The target is a MarR family DNA-binding transcriptional regulator from Actinomycetes.

Target sequence: MSSRRLGYLLKHANLRLAGLTGPALEPYGIDGREFAVLTVLGGPGPLSQLAVAQRLGIDRTTMVALLDALEGKRLVARRPHPDDRRKNVVELTERGRDTLEGATRVVDEAERAFLSSLPEGDARRLRELLERVV

Starting nanobody, numbered sequentially along the chain: QVQLVESGGGVVQPGRSLRLSCAASGFTISRQWMGWYRQAPGKQRELVARIYTGDGLINYADSVKGRFTISRDNSKNTMYLQMNSLKPEDTAVYYCAAFGIPDRYSGAIHWGQGTQVTVSS

In silico complex, binder last:
């Protein structure tokens, strides 16, 4: 019995997940990549633009564009490092922290809906297995 | 229990104004994302305006920019929608919404019951 290629399965699973998380994030005026940036900034910091880009696996130009958009929405702020004025530190604003907090809840619900066609045990196992391969 | 109650709808002629209110209970609206949505018969519910009540960041749908104004009064735990220069295409049930409020529904959007706005000559 043949199965579809893993790349096909992952691509279409991601497309279906994005179809749920995108609308869930719309009330906050952000997309999935912007949400990912906020999530990284919600962890231990402070972080440079480069460190954020590295954690997300995106190129510098894309990172700059995302940070410009988020700063325009006043969800993040960039400022020079106090000891090295050539480095930029990126942090969440108060609005950014509140947005991340609320957005995380709606994305969690969208992920639950995405997995709802699976029994609870299978859903948990799928997440565990994906964690092993990323 | 989170509740949102809309009021202020009615029947008006084109070009007139209405002001909608959304009274919230079960949570404080301060530092929350909230919004107004509308649904015309046979159509999908659509965003009209949203506000972050902490610092007052606002976004509007293109179809209402310049005509509608969202606002809030945190001391009265109430959000408002001032609708000016109303058009027949604004006819819909209007719902207030609150996003990402922690409760037993975990991240669900909380909706009011809606208030009817009808614009006809």
């Amino acid at each position: 019995m043949s199965s579809r290629r893993l790349g096909y399965l992952l691509k279409h699973a991601n497309l279906r997940l994005a179809g749920l998380t995108g609308p869930a994030l719309e009330p906050y005026g952000i997309d999935g990549r912007e949400f990912a940036v906020l999530t990284v900034l919600g962890g231990p910091g402070p972080l440079s633009q480069l460190a954020v880009a590295q954690r997300l696996g995106i190129d510098r130009t894309t990172m700059v564009a995302l940070l410009d958009a988020l700063e325009g929405k006043r969800l993040v702020a960039r400022r020079p490092h106090p000891d090295d004025r050539r480095k930029n530190v990126v942090e969440l604003t108060e609005r950014g922290r509140d947005t991340l907090e609320g957005a995380t809840r709606v994305v969690d619900e969208a992920e639950r809906a995405f997995l709802s066609s699976l029994p609870e045990g299978d859903a948990r196992r799928l997440r565990e297995l994906l964690e092993r391969v990323v | 229990q989170v509740q949102l109650v809309e009021s202020g709808g009615g029947v008006v002629q084109p070009g007139r104004s209405l002001r909608l209110s959304c009274a919230a209970s079960g949570f404080t609206i301060s530092r929350q994302w909230m919004g107004w949505y509308r649904q015309a018969p046979g159509k999908q519910r659509e965003l009209v305006a949203r506000i972050y009540t902490g610092d007052g960041l606002i976004n509007y749908a293109d179809s209402v920019k310049g005509r509608f104004t969202i606002s809030r009064d945190n001391s009265k735990n109430t959000m408002y929608l001032q609708m000016n220069s109303l058009k027949p295409e604004d006819t819909a049930v209007y719902y207030c919404a609150a996003f990402g409020i922690p409760d037993r529904y975990s991240g669900a959007i909380h909706w009011g019951q809606g208030t009817q706005v009808t614009v006809s000559s």

All structures and binding effects described here are computed predictions, and none is an experimental measurement.

What does G107W, in the binder's CDR3, do to the starting design?

Prediction: It ranks far lower. G107 only grazes target R105 and V106, and with tryptophan there the binder cannot be placed reliably on the target. The large indole may not fit, or the loop may depend on glycine's flexibility. The starting design remains the incumbent, the best so far.

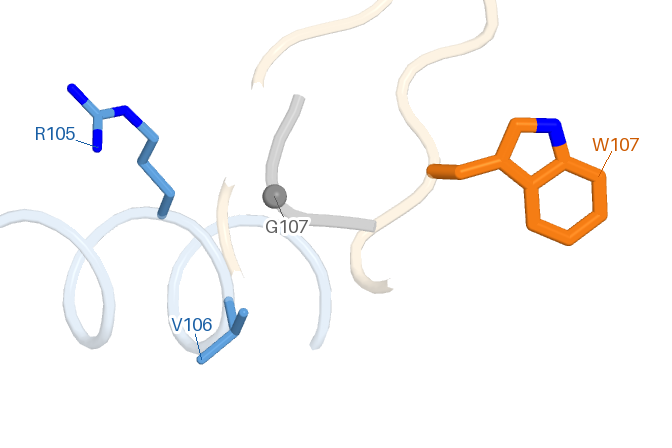
G107W laid onto the starting pose, with the old residue in gray, the new side chain in orange and target R105 and V106 in blue. In every panel, a dashed line is a polar contact in that particular model; some don't hold up in repeat predictions, and the text doesn't count them.

How does the binder fare with R31P/Y52F, in CDR1 and CDR2?

Prediction: The pair is predicted to be severely damaging. Binder R31 lies against target E94 and D98 and forms salt bridges with them, while Y52 rests on target R95 and D98 and hydrogen bonds to D98. The mutant has no dependable modelled complex. Proline removes the positive charge and phenylalanine the hydroxyl, so either could weaken the hold on this acidic patch.

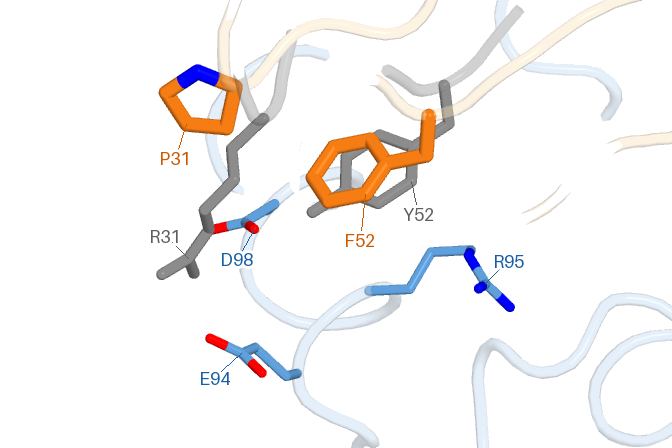
R31P and Y52F with target E94, R95 and D98.

What happens when D55Y/G107R alters CDR2 and CDR3 together?

Prediction: This mutant is predicted to bind far worse. Binder D55 forms a salt bridge with target R95, which a neutral tyrosine cannot reproduce. Arginine at binder position 107 also brings bulk and positive charge near target R105. Both are plausible liabilities, but the mutant's placement is uncertain and their effects cannot be separated.

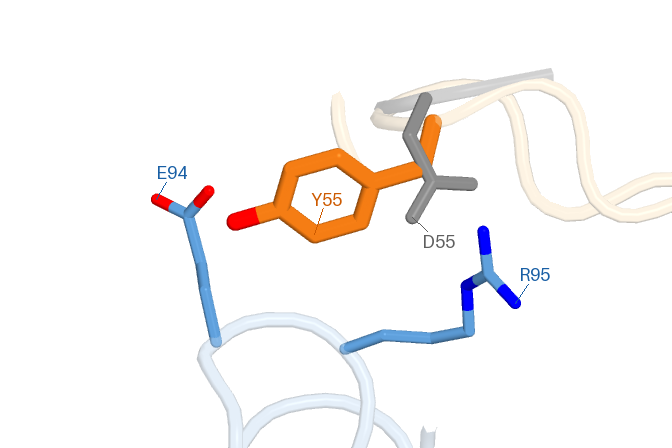
D55Y laid onto the starting pose, beside target E94 and R95.

How does the CDR3 substitution P102L compare with the incumbent?

Prediction: The modelled interface deteriorates sharply. Binder P102 sits against target R105, whereas the leucine mutant finds no convincing bound arrangement. Leucine is also nonpolar, so the loss may reflect proline's compact shape or its restraint of the loop.

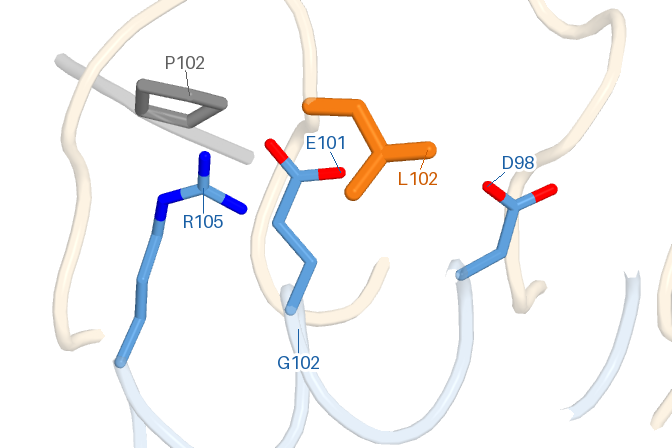
P102L overlaid on the starting pose, with target D98, E101, G102 and R105.

What is the effect of D55Q alone, in CDR2?

Prediction: It is predicted to impair binding greatly. Glutamine is polar, but it is longer than aspartate and lacks the charge for the salt bridge to target R95. No trustworthy complex emerges, which suggests that this charge pair matters and that polarity is not enough to replace it.

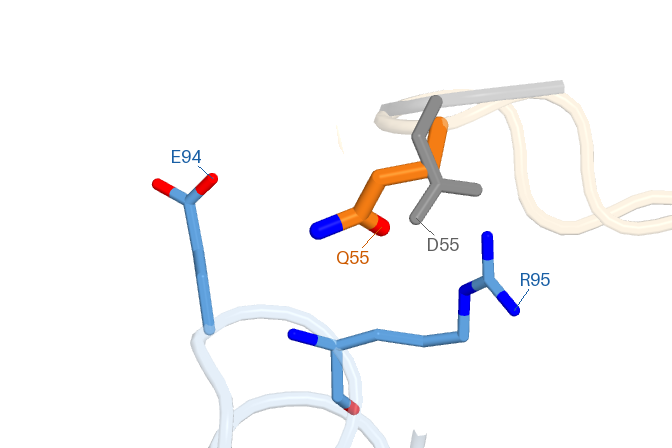
D55Q overlaid on the starting pose, near target E94 and R95.

Where does R31A/S106N, in CDR1 and CDR3, rank?

Prediction: It ranks far below the incumbent. Alanine cannot make the salt bridges from binder R31 to target E94 and D98, while the replaced S106 only brushes target E109. The mutant's binding geometry is unresolved. Losing the arginine seems the likelier cause, although neither substitution is tested alone.

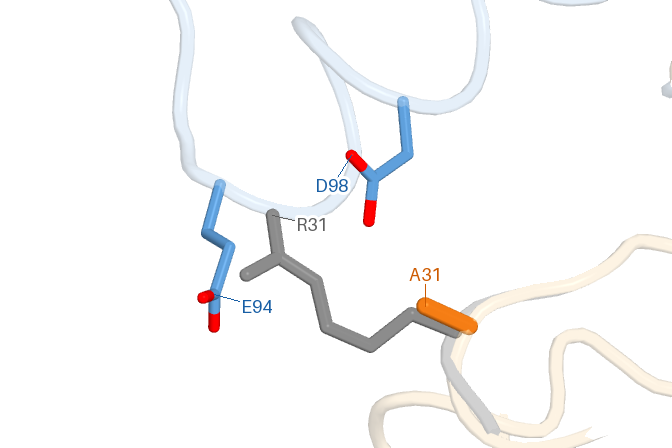
R31A laid onto the starting pose, with target E94 and D98.

What follows from L57Y, in CDR2?

Prediction: The mutant is predicted to bind far better. Tyrosine lies against target R95, as leucine does, and binder R50 gains a hydrogen bond to the backbone of target E26. An aromatic face may suit arginine's flat, charged end better than a branched aliphatic chain does, and the new R50 bond may contribute too. L57Y is carried forward in the new incumbent.

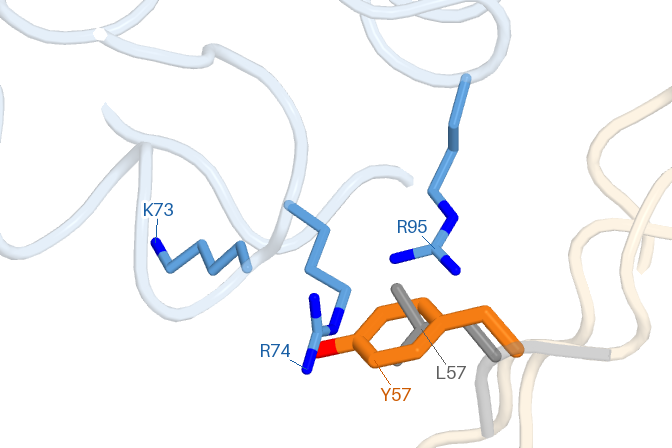
L57Y with target K73, R74 and R95.

How does this incumbent respond to W33L, in CDR1?

Prediction: The substitution is predicted to be highly damaging. Binder W33 presses against target Y28 and R95 and hydrogen bonds to target T99. With leucine, the binder no longer docks with any certainty. The smaller side chain has neither the broad ring nor a hydrogen bond donor, and both losses may count.

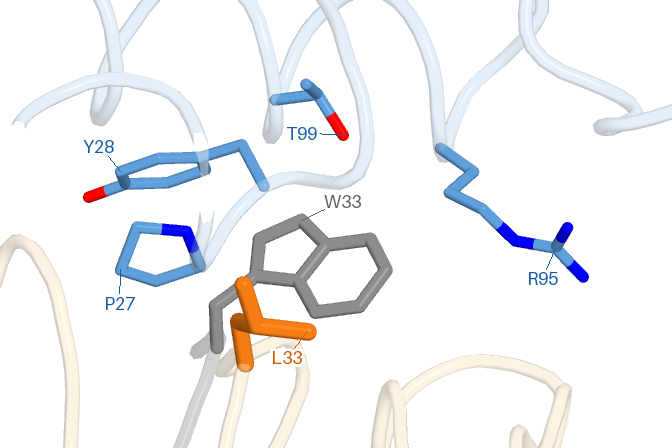
W33L among target P27, Y28, R95 and T99.

What does G107L do in CDR3?

Prediction: It is predicted to be tolerated, ranking about level with the incumbent. Glycine's glancing contact with target R105 and V106 gives way to an equally light one with target E109. Glycine is therefore not essential here. The contrast with G107W could reflect leucine's smaller size or the support of binder Y57, which the tryptophan mutant lacks. G107L is not kept.

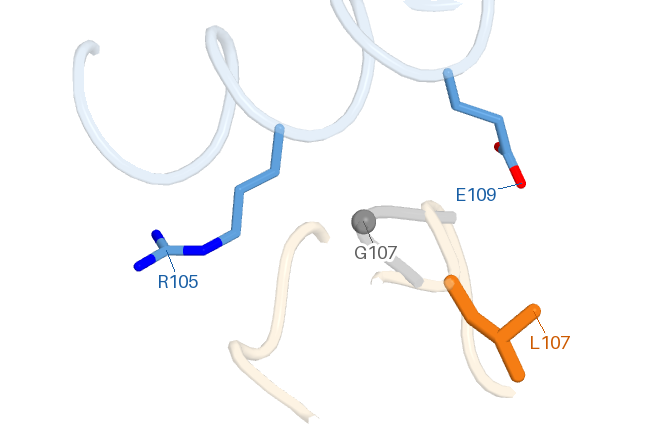
G107L beside target R105 and E109.

What comes of I58T/Y105R, in the binder's CDR2 and CDR3?

Prediction: The pair is predicted to be advantageous. Neither position touches the target consistently, before or after, so direct contacts do not explain the gain. An effect on loop shape or overall charge is possible, but neither substitution can be credited alone. Both join L57Y in the incumbent.

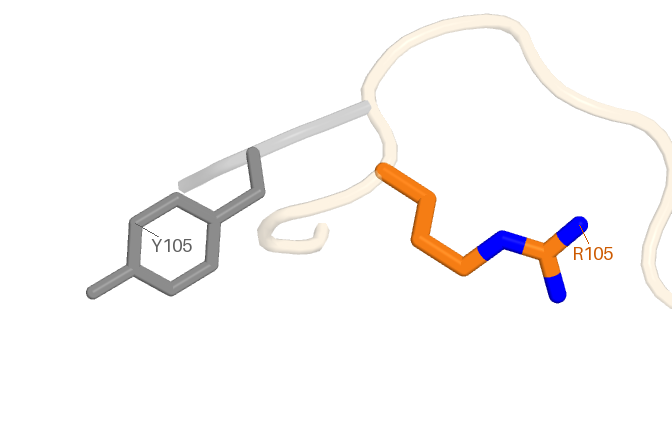
The binder's Y105R, with no target residue close enough to be drawn.

How does G100M, in CDR3, affect the ranking?

Prediction: The rank is essentially unchanged. Binder G100 makes backbone hydrogen bonds to target Y28 and R105, whereas methionine leans on target E101 and R105. Binder I101 and R104 gain backbone hydrogen bonds to target R105, and binder S106 gains a hydrogen bond to target E109, but binder P102 loses its packing against target R105. The loop appears to trade one set of contacts for another of similar worth. The incumbent keeps G100.

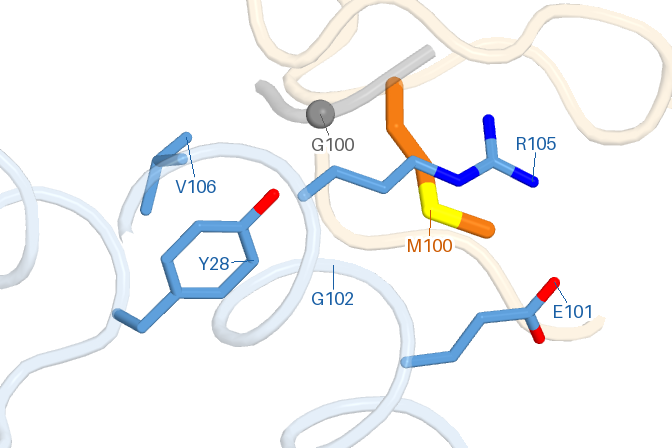
G100M with target Y28, E101, G102, R105 and V106.

What happens with F99P, at the neighbouring CDR3 position?

Prediction: The modelled interface improves. Like phenylalanine, proline nestles against target P27 and Y28 and has a backbone hydrogen bond to Y28. Elsewhere, binder framework residue Y37 gains a hydrogen bond to target E26, and binder R50 comes to rest on target G29. The smaller, more rigid residue may let this face of the nanobody settle closer. F99P is added to the incumbent.

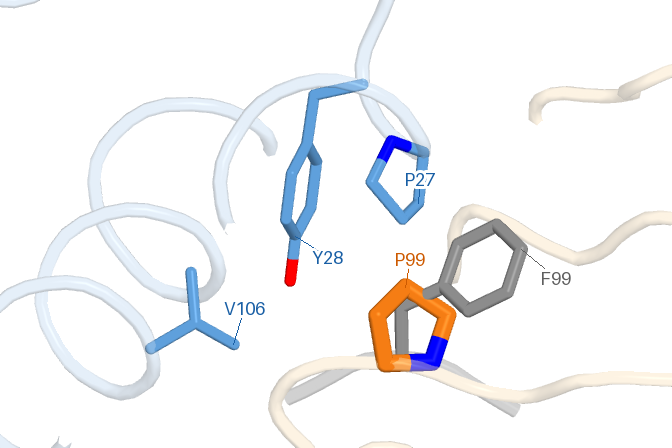
F99P with target P27, Y28 and V106.

With P99 in place, how does G100S fare in CDR3?

Prediction: It is predicted to impair binding. Glycine's backbone hydrogen bond to target R105 is replaced by a hydrogen bond and packing from serine, but binder P99 loses its backbone hydrogen bond to target Y28. That loss may outweigh what serine adds. Since methionine is tolerated beside F99, size alone is an unlikely explanation, and the effect may depend on the adjacent proline or on how the loop readjusts. G100 stays.

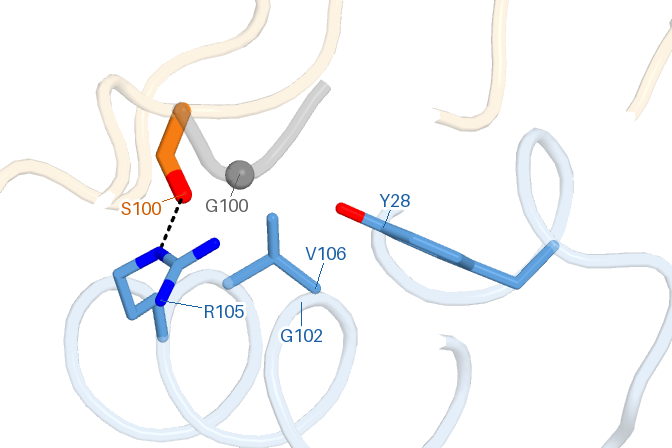
G100S with target Y28, G102, R105 and V106.

What is the combined effect of P102E/G107N, both in CDR3?

Prediction: The mutant is predicted to bind about as well as the incumbent. Glutamate preserves proline's packing against target R105 and adds a salt bridge to it. Asparagine only skims target E109, where glycine lightly meets target R105, V106 and E109. The new charge pair may compensate for losing proline in a way leucine cannot, though the background differs and the second substitution clouds the comparison. Neither is carried forward.

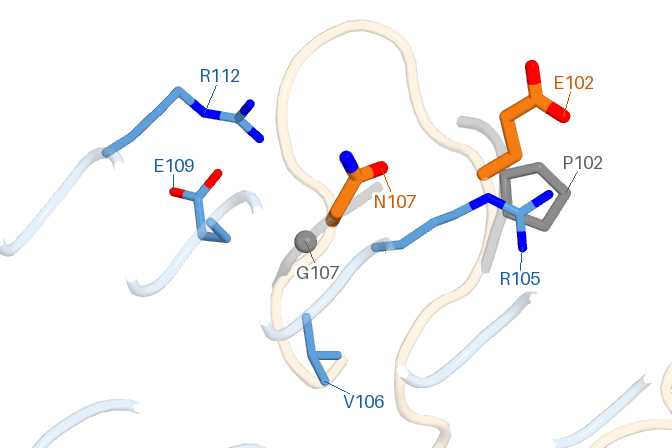
P102E and G107N with target R105, V106, E109 and R112.

How does W33S/Y52I, in CDR1 and CDR2, compare with the incumbent?

Prediction: It ranks far lower. Binder W33 and Y52 both lie against target R95, pack with target Y28 and D98 respectively, and hydrogen bond to target T99 and D98. The mutant cannot be positioned with confidence. Serine is probably too short to fill the tryptophan's place, and isoleucine has neither ring nor hydroxyl. The result agrees with W33L but leaves the separate cost of Y52I unknown. The incumbent stands.

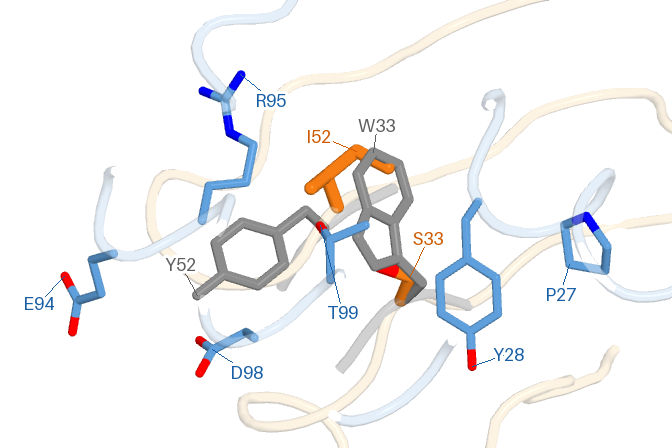
W33S and Y52I laid onto the incumbent's pose, with target P27, Y28, E94, R95, D98 and T99.

The best design overall carries L57Y/I58T/F99P/Y105R. It ranks far higher than the start, and its interface is modelled with confidence.

Final sequence: QVQLVESGGGVVQPGRSLRLSCAASGFTISRQWMGWYRQAPGKQRELVARIYTGDGYTNYADSVKGRFTISRDNSKNTMYLQMNSLKPEDTAVYYCAAPGIPDRRSGAIHWGQGTQVTVSS

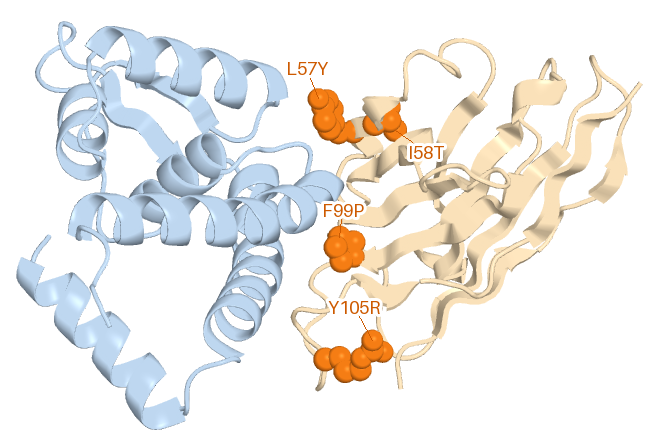
The whole final complex, with the target in pale blue, the binder in pale orange and the side chains that differ from the start as orange spheres.

Against this target, the predictions favor complementary charges and aromatic rings along the helix bearing target E94, R95, D98 and T99. On the binder, that means arginine at 31 for the acidic residues, aspartate at 55 for target R95, and W33, Y52 and Y57 gathered around that same arginine. Single substitutions support the choices at 33, 55 and 57, while the case for 31 and 52 rests on contacts and paired changes.

At the target's E26 to G29 stretch, the predictions favor a compact proline at binder position 99, alongside hydrogen bonds from binder Y37 and R50 and a salt bridge from R50 to target E26. Binder G100 and P102 engage target R105, with methionine at 100 and glutamate at 102 tolerated in the settings tried. Binder T58 and R105 are favored as a pair despite making no steady contact.

The changes to avoid, as modelled, are removing the charge at binder positions 31 or 55, shrinking W33, and placing serine at 100 beside P99. Leucine at 102 and tryptophan at 107 are also disfavored, at least in the starting design, and no mutant that adds a side chain at 107 is predicted to bind better.